The target is a STAS domain-containing protein from Streptomyces, possibly just one domain of it: MAIRSTPSESPALLLLALDGELDVLNVGKLSDTVVDALEAGRRHLLVDLTGVTWCDVGSLYTLLGMRHAAIHAGGSLSLTAASDCVHEALDRVRLRGLLPFVERRGRPGDAR

The starting antibody Fv, with heavy chain (HC) and light chain (LC) each numbered sequentially: VH: EVQLQESGPSLVKPSQTLSLTCSVTGVSILLNQLNWIRKFPGNKFEYMGYIVGEIFIVYNPSLKSRISFTRDTSKNQFYLKLNSVTTEDTATYYCAILSKFIWGAGTTVTVSS VL: DVVMTQSPVSLPVSLGDQASISCRSSQSLLRSSGNNRLHWFLQKPGQSPKLLIYKASNRASGVPDRFSGSGSGTDFTFKISRVEAEDLGVYFCFQNLDNFLTFGGGTKLEIK

Co-folded model of the target and the binder:
């Protein structure tokens, strides 16, 4: 699993894009990246999951934990978009309401 | 530095409940999948399952009727209970954070009369 | 359950010999993403497991290049090109195709 981070003009905002598989053996890379970002003052995280080729439900619950950590730091964590396998996993465990997508008007499945 | 340490009894009688504690330092358990694995005599490993968050738990189906995982975020600890043990539960028990491939040292539990 | 069959159970060698260990799975370990979810670790007496090879053929950080892995689908091989004294212990394959890990029965590498 590869993580690309893109700072924005806002010093508190960070975009994270994931490529590859997301599972028990690699989700810790994302956890570490999120902790480092929060400690560096990047309180608002946008996570792009369109490059995720496989994911398990435990990794999605780990991502929910990262959102809770961001909220406790006074920030946020939201999804920008996701691949089909991520959408299927979110629906299977009914996490869609707990891992919000940012606004993407006019697109089915991304606009919630 | 991330470290895991198992603690609990070394001897448990048949039909009793085995209770083990994993103490974690160097990383918050909140952000990690927390695994239990045991190794039987003869080098046979068995994955027992994991807990993440407060409520998401995956148990090995062969143990599902007897096993429970819990955690205490304030102590940075997570726990294993295995009910109704038999001599076949004699093993070395490990806790692990597999995303870092970090295991505890293991604790050997003997189930004997 | 994905059953992992590892052979041989015991592998006596002389120092400097090549060692070869086989691992077979009851199901293909190749994910639709193109990655084989088969890994190898070593456990020395009194020590915790140490990862050697991940995703069939990739060496973990700090692992010498005399260790290698190959194979795909259901049939995998682990090799040590020249056995050294510090290589002695029990080698295990394991898989993480989905939520559950299952393990090979181990191969004890020992001196003739």
């Amino acid at each position: 699993m590869a993580i690309r981070s893109t700072p924005s003009e806002s010093p508190a905002l960070l975009l994270l894009a994931l490529d590859g598989e997301l599972d028990v053996l690699n989700v810790g890379k994302l956890s570490d990246t999120v902790v480092d970002a929060l400690e560096a003052g990047r309180r608002h995280l946008l996570v792009d999951l369109t490059g995720v080729t496989w994911c398990d439900v435990g990794s999605l619950y780990t991502l929910l934990g990262m959102r809770h950590a961001a909220i406790h730091a006074g920030g946020s964590l939201s999804l920008t978009a996701a691949s089909d396998c991520v959408h299927e996993a979110l629906d299977r465990v009914r996490l869609r309401g707990l891992l919000p997508f940012v606004e993407r008007r006019g697109r089915p499945g991304d606009a919630r | 530095e991330v470290q895991l340490q198992e603690s609990g009894p070394s001897l448990v009688k048949p039909s009793q409940t085995l209770s083990l504690t994993c103490s974690v330092t160097g990383v918050s358990i909140l952000l990690n999948q927390l695994n239990w694995i045991r190794k039987f005599p003869g080098n046979k490993f068995e994955y027992m399952g994991y807990i993440v968050g407060e409520i998401f738990i995956v148990y090995n189906p062969s143990l599902k009727s007897r096993i429970s995982f819990t955690r205490d975020t304030s102590k940075n600890q997570f726990y294993l209970k295995l009910n109704s043990v038999t001599t076949e539960d004699t093993a070395t028990y490990y806790c692990a954070i597999l995303s870092k491939f970090i295991w505890g040292a293991g604790t050997t539990v003997t189930v004997s009369s | 359950d994905v059953v992992m069959t590892q052979s041989p159970v015991s592998l006596p060698v002389s120092l400097g010999d090549q060692a070869s260990i086989s691992c077979r799975s009851s199901q293909s370990l190749l994910r639709s993403s193109g990655n084989n979810r088969l890994h190898w670790f070593l456990q020395k007496p009194g020590q915790s497991p140490k990862l050697l090879i991940y995703k069939a053929s990739n060496r973990a950080s700090g692992v010498p290049d005399r260790f290698s892995g190959s194979g795909s689908g259901t049939d995998f091989t682990f090799k040590i090109s020249r056995v050294e004294a510090e290589d002695l212990g029990v080698y295990f394959c394991f898989q993480n195709l989905d939520n559950f890990l299952t393990f090979g029965g181990g191969t004890k590498l020992e001196i003739k």

Nothing here is tested at the bench; every structure and every effect on binding is a model's prediction.

## Round 1

We begin with HC Val52 to His, LC Asp98 to Leu and LC Asn99 to Arg: likely a far poorer binder than the parent sequence, our best design so far. HC Val52, in CDR-H2, rests against Tyr61 and Thr62 on a target helix, while the two LC residues only graze the target. The variant cannot be placed reliably, and we cannot yet tell which substitution is responsible.

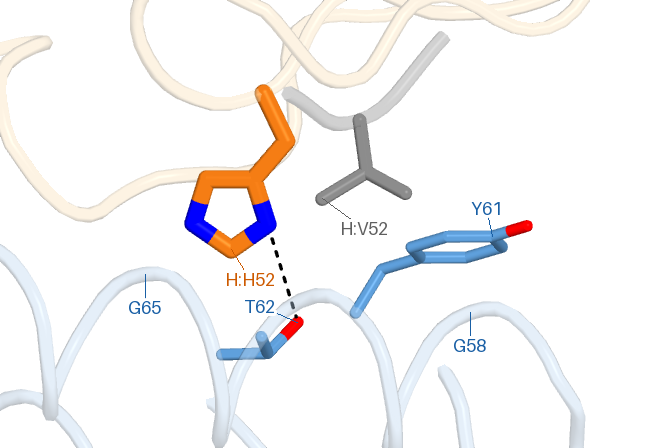
HC Val52 to His near target Tyr61 and Thr62, with the old side chain gray, the new one orange and target residues blue. Dashes in these pictures mark polar contacts in a single prediction; the text follows the consensus of the predictions, so the two can differ.

## Round 2

On its own, HC Val52 to His severely hinders predicted binding. Again no dependable complex emerges, so this substitution would suffice to explain round 1. A larger, more polar ring probably does not fit where valine meets the helix.

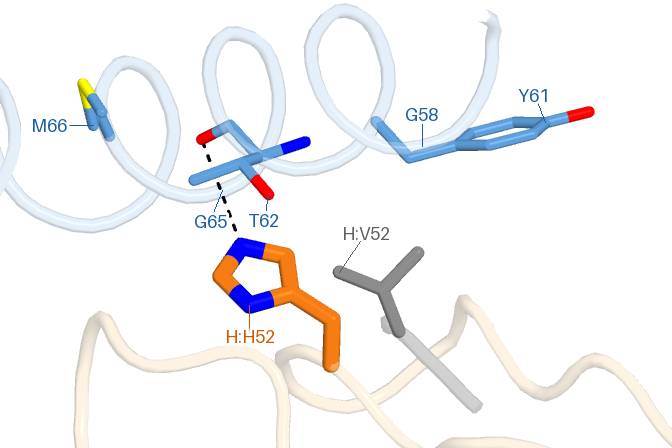
HC Val52 to His beside target Gly58, Tyr61 and Thr62.

## Round 3

By the model's reckoning, the HC Ser99 to Val variant is a much weaker binder than the parent sequence. This CDR-H3 serine forms a backbone-to-backbone hydrogen bond with target Val24. With valine, the binding position becomes uncertain. Perhaps a branched side chain crowds such a close approach.

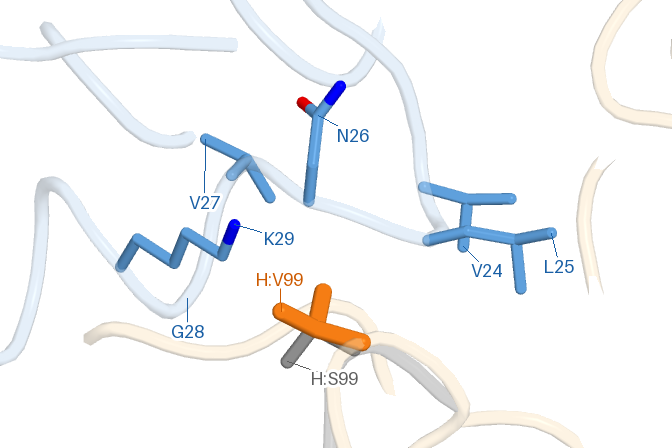
HC Ser99 to Val, laid onto the parent's pose, beside target Val24 through Lys29.

## Round 4

Next, HC Asn32 to Tyr in CDR-H1: likely a better binder than the parent sequence. Asparagine has no lasting contact here. Tyrosine lies against target Gly28 and Ser31 and hydrogen-bonds to target Asp32, although HC Leu31 loses touch with target Gly65. A ring with a polar tip seems well suited to covering this helix and reaching its acid. We carry the tyrosine forward.

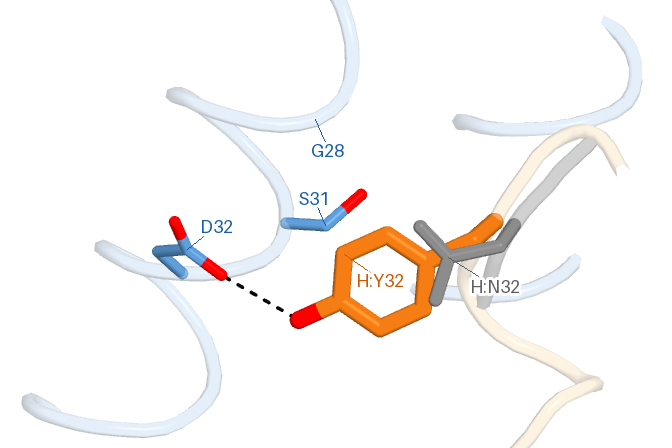
HC Asn32 to Tyr with target Gly28, Ser31 and Asp32.

## Round 5

Together, HC Gln33 to Leu, HC Leu98 to Gly and LC Asn96 to Val hinder predicted binding. HC Leu33 keeps target Val24 and adds Gly58, and HC position 98 is peripheral either way. LC Val96 still touches target Leu25 but cannot make asparagine's hydrogen bond to Asp23, and LC Arg37 loses its salt bridge to target Glu21. Those polar losses may outweigh the added packing. The parent stays.

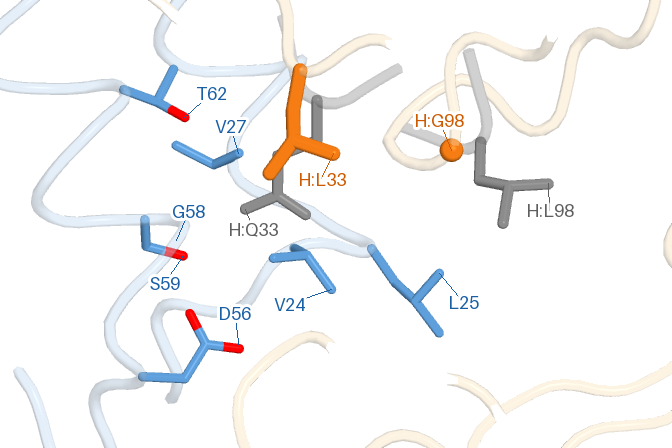
HC Gln33 to Leu and HC Leu98 to Gly near target Val24, Leu25 and Gly58.

## Round 6

The variant with HC Leu30 to Ile, HC Gly53 to Phe and HC Phe56 to His is computed to bind more strongly than the parent sequence. HC Ile30 now reaches target His68. HC Phe53 settles against target Leu64, Gly65 and His68, where glycine offered nothing, and HC His56 keeps target Val57 and Tyr61 while giving up Gly58. Broader coverage of the helix is a plausible reason, though we cannot divide the credit. All three substitutions go forward.

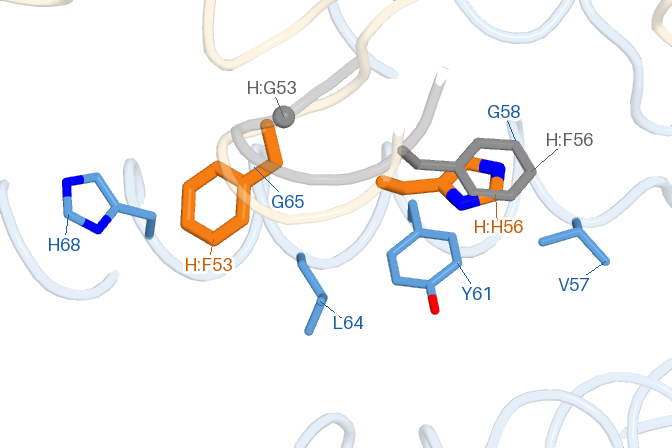
HC Phe56 to His and HC Gly53 to Phe along target Val57, Tyr61, Leu64, Gly65 and His68.

## Round 7

Now HC Glu54 to Gly, LC Ala56 to Val and LC Asn96 to Asp: likely a better binder than the parent sequence. The first two positions make no sustained contact before or after. LC Asp96 firms up a marginal contact with target Leu25, but brings a negative charge near target Asp23. Meanwhile, HC Gln33 gains target Gly58, and HC Ser99 gains Asn26 and a hydrogen bond to the Gly28 backbone. The benefit may be indirect, since the substituted residues' own contacts hardly explain it. This becomes our parent sequence.

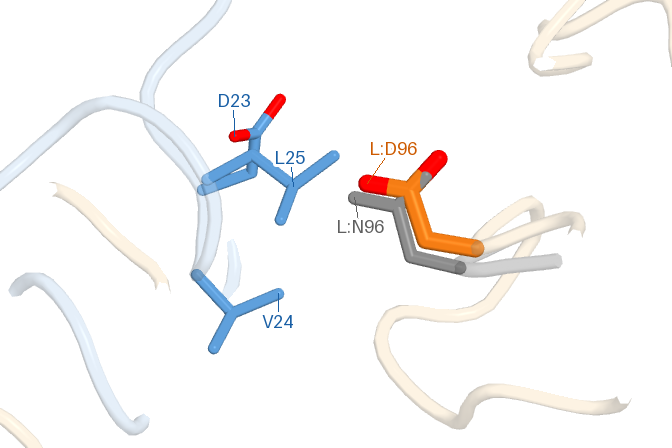
LC Asn96 to Asp beside target Asp23, Val24 and Leu25.

## Round 8

Combining HC Leu31 to Pro, LC Phe94 to Tyr and LC Leu101 to Gly greatly hinders predicted binding. Proline preserves the backbone hydrogen bond to target Ser31 and the contact with Met66. But LC position 94 lets go of target Leu25, and both LC position 101 and HC Leu98 part from target Val24. The hold on this hydrophobic loop seems to loosen, so we keep the parent.

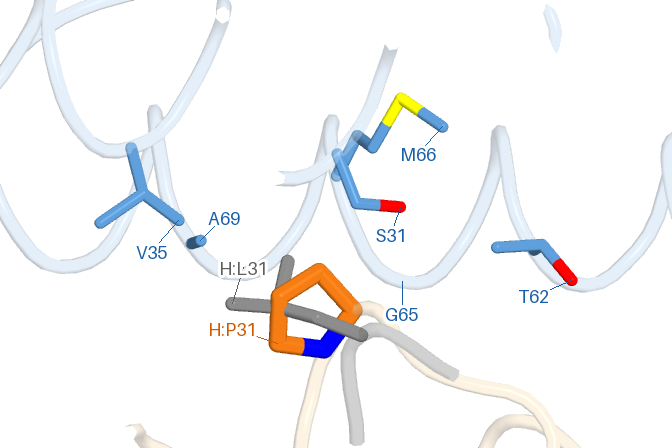
HC Leu31 to Pro among target Ser31, Gly65 and Met66.

## Round 9

With HC Phe53 to Leu, HC His56 to Gly and LC Asp96 to Gly, the model expects a much weaker binder than the parent sequence. Every side chain shrinks. HC Leu53 no longer reaches target His68, HC Gly56 loses Val57 and only brushes Tyr61, and LC Gly96 loses Leu25. Removing the like charge near target Asp23 apparently cannot make up for so much lost surface.

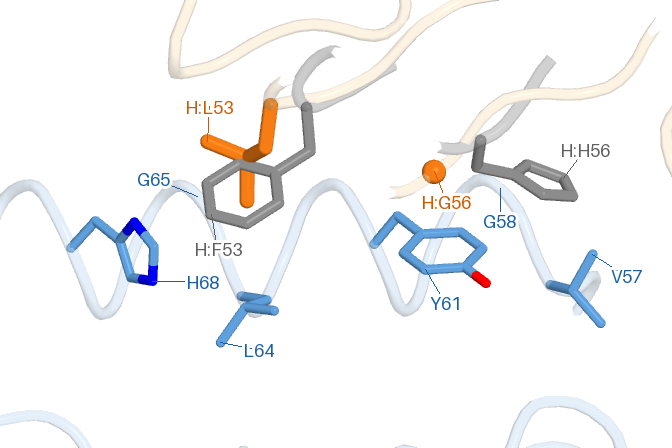
HC Phe53 to Leu and HC His56 to Gly along target Val57, Tyr61, Leu64 and His68.

## Round 10

HC Val52 to Met: likely a far poorer binder than the parent sequence. Methionine keeps target Tyr61 and Thr62 and even adds Gly58. Yet HC Gln33 and HC Tyr50 both lose that glycine, and HC His56 loses target Val57. Since methionine is nonpolar, this result and the histidine one suggest a limit on size, with a longer side chain displacing its neighbors.

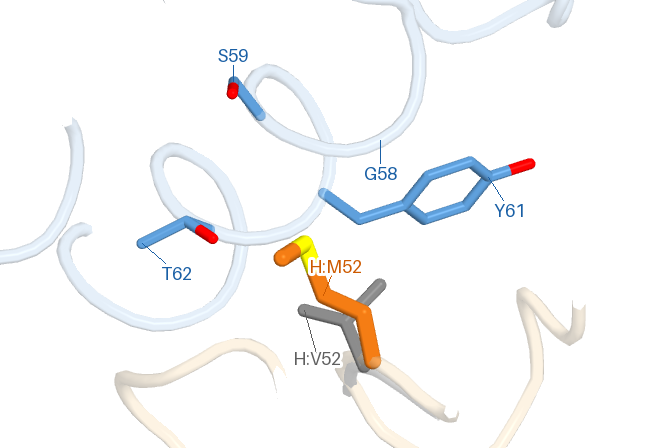
HC Val52 to Met against target Gly58, Tyr61 and Thr62.

## Round 11

For this binder, LC Asn35 to Phe is predicted to be roughly binding-neutral. The CDR-L1 asparagine hydrogen-bonds to target Glu21, whereas phenylalanine merely leans on it. LC Lys55 picks up a salt bridge to the same glutamate, which may compensate. The parent keeps its asparagine.

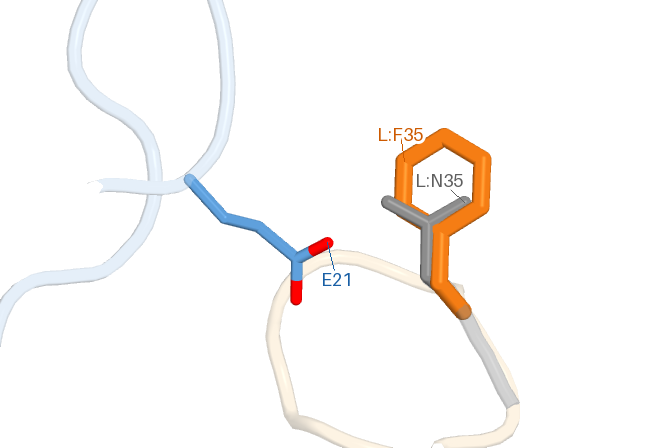
LC Asn35 to Phe next to target Glu21.

## Round 12

By the model's reckoning, the variant with HC Ser99 to Pro, LC Ser33 to Thr and LC Asn35 to Asp binds far more weakly than the parent sequence. Proline, with neither an amide hydrogen nor a hydroxyl, stays against the target but loses the hydrogen bonds to the Val24 and Gly28 backbones. LC Thr33 keeps serine's contacts with target Glu21 and Thr53. LC Asp35 trades its hydrogen bond to Glu21 for a like charge. Both the proline and the aspartate are reasonable suspects.

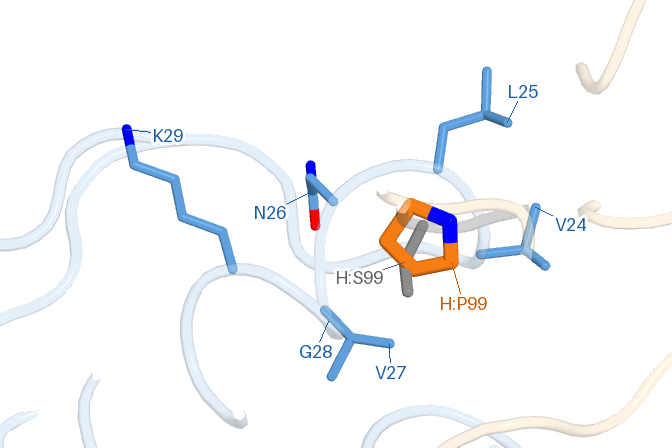
HC Ser99 to Pro beside target Val24, Leu25, Asn26 and Gly28.

## Round 13

HC Tyr32 to Arg, HC His56 to Arg and LC Asn99 to Asp: likely on par with the parent sequence. HC Arg32 replaces tyrosine's packing and hydrogen bond with a salt bridge to target Asp32 and a bond to the Gly28 backbone. HC Arg56 keeps target Tyr61 but loses Val57. In the current parent, LC Asn99 hydrogen-bonds to target Asp56 and the Val24 backbone. Aspartate instead bonds to the backbone of target Val57 and Gly58, at the price of a like charge near Asp56. Gains and losses appear to cancel, and the parent stays.

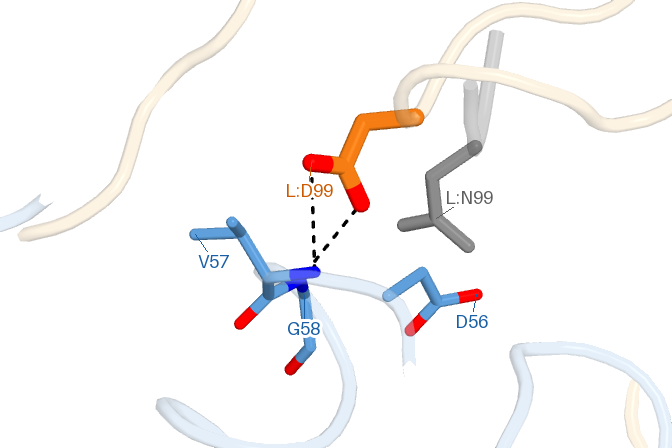
LC Asn99 to Asp near target Asp56, Val57 and Gly58, with the old binder laid onto the new pose.

## Round 14

Taken together, HC Gln33 to Ala, HC Val52 to His and LC Arg37 to Tyr sharply hinder predicted binding. No reliable complex forms in the model. The substitutions remove the glutamine that touches target Val24 and Gly58 and the arginine that pairs with target Glu21 and Asp23. But the histidine was already very damaging alone, so we learn little about the other two.

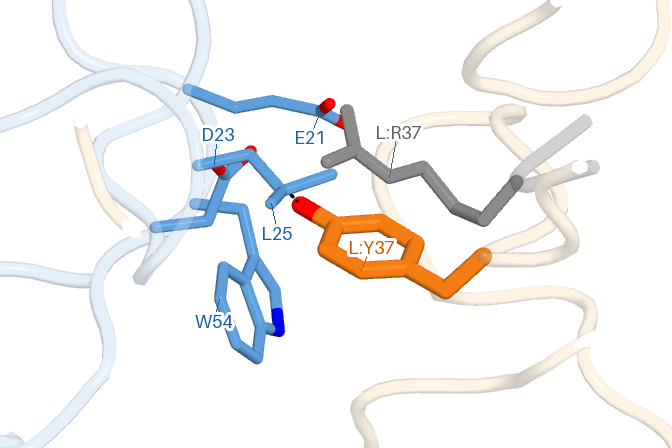
LC Arg37 to Tyr near target Glu21, Asp23, Leu25 and Trp54.

## Round 15

The variant with HC Leu31 to Ser, HC Phe53 to Val and HC Leu98 to Arg is expected to be a much weaker binder than the parent sequence. HC Ser31 loses target Met66 and the backbone hydrogen bond to target Ser31. HC Val53 only skims the helix that phenylalanine covered, and HC Arg98 scarcely meets target Val24, which leucine touched firmly. Losing hydrophobic contact at all these sites probably explains the drop.

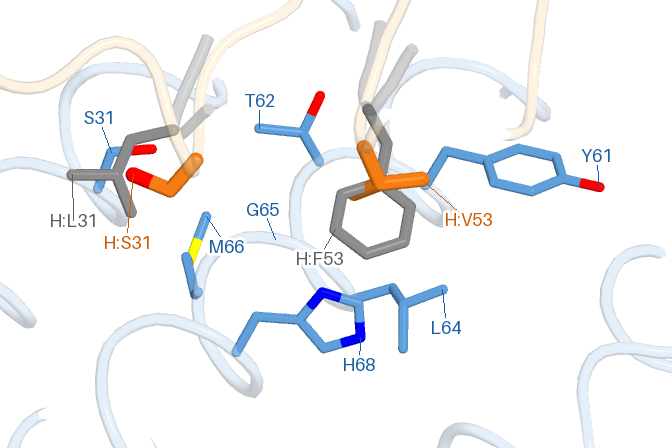
HC Leu31 to Ser and HC Phe53 to Val near target Ser31, Leu64, Gly65, Met66 and His68.

## Round 16

LC Asp98 to Arg in CDR-L3: likely about as good a binder as the parent sequence. Either side chain just grazes target Trp54. Indifference to a full charge reversal suggests that this position sits at the rim of the interface. We keep the aspartate.

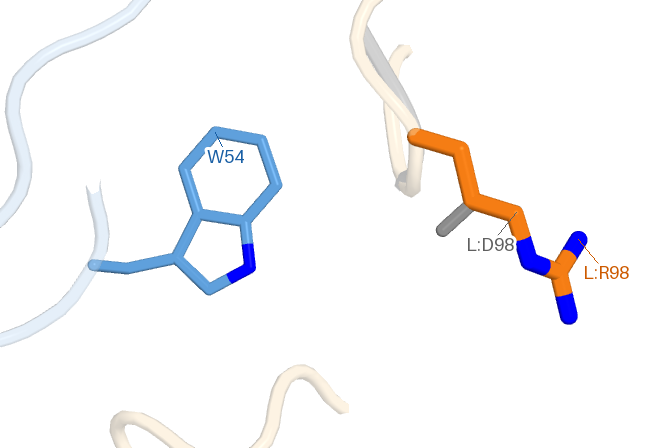
LC Asp98 to Arg near target Trp54.

## Round 17

For this binder, HC Val52 to Tyr, LC Arg31 to Trp and LC Leu97 to Tyr are predicted to hinder binding severely. The model finds no convincing placement. Tryptophan cannot replace LC Arg31's salt bridges to target Glu21 and Asp23, while LC Leu97 had only a glancing contact with target Trp54. Tyrosine at HC position 52 fits our suspicion about size, though its effect is not isolated.

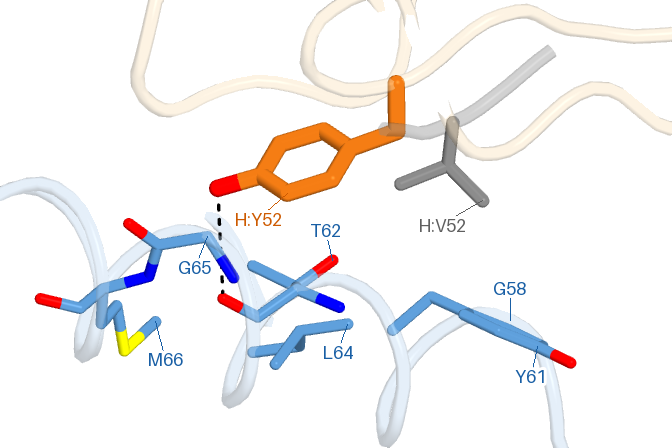
HC Val52 to Tyr against target Gly58, Tyr61, Thr62 and Gly65.

## What the target wants

The best design is the one from round 7, carrying the substitutions of rounds 4, 6 and 7. It has a confidently modelled interface and is predicted to bind far better than the start.

Its sequence is: VH: EVQLQESGPSLVKPSQTLSLTCSVTGVSIILYQLNWIRKFPGNKFEYMGYIVFGIHIVYNPSLKSRISFTRDTSKNQFYLKLNSVTTEDTATYYCAILSKFIWGAGTTVTVSS VL: DVVMTQSPVSLPVSLGDQASISCRSSQSLLRSSGNNRLHWFLQKPGQSPKLLIYKVSNRASGVPDRFSGSGSGTDFTFKISRVEAEDLGVYFCFQDLDNFLTFGGGTKLEIK

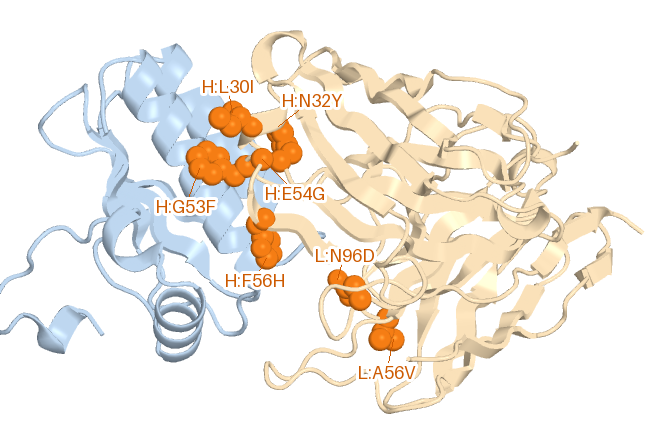
The final complex, with the target pale blue, the binder pale orange and side chains that differ from the start as orange spheres.

Along the target helix from Val57 to His68, the predictions favor broad, largely hydrophobic coverage: HC Ile30, HC Leu31, HC Phe53 and a substantial side chain such as HC His56. Among them, HC position 52 should stay compact, as valine. At target Asp32, they favor a long hydrogen-bond donor at HC position 32, tyrosine or possibly arginine, alongside the salt bridge from HC Lys100.

At the target's Val24 and Leu25, they favor HC Ser99 for its hydrogen bonds to the target backbone, with nonpolar support from HC Leu98 and LC Phe94. Target Glu21 and Asp23 are met by LC Arg31 and LC Arg37, which look worth keeping although neither is tested alone. LC position 98 is permissive, and LC position 35 accepts phenylalanine.

The predictions argue against bulk at HC position 52, against valine or proline at HC position 99, and against shrinking the side chains that cover the helix. Like charges need judging case by case, since the best design itself places LC Asp96 beside target Asp23.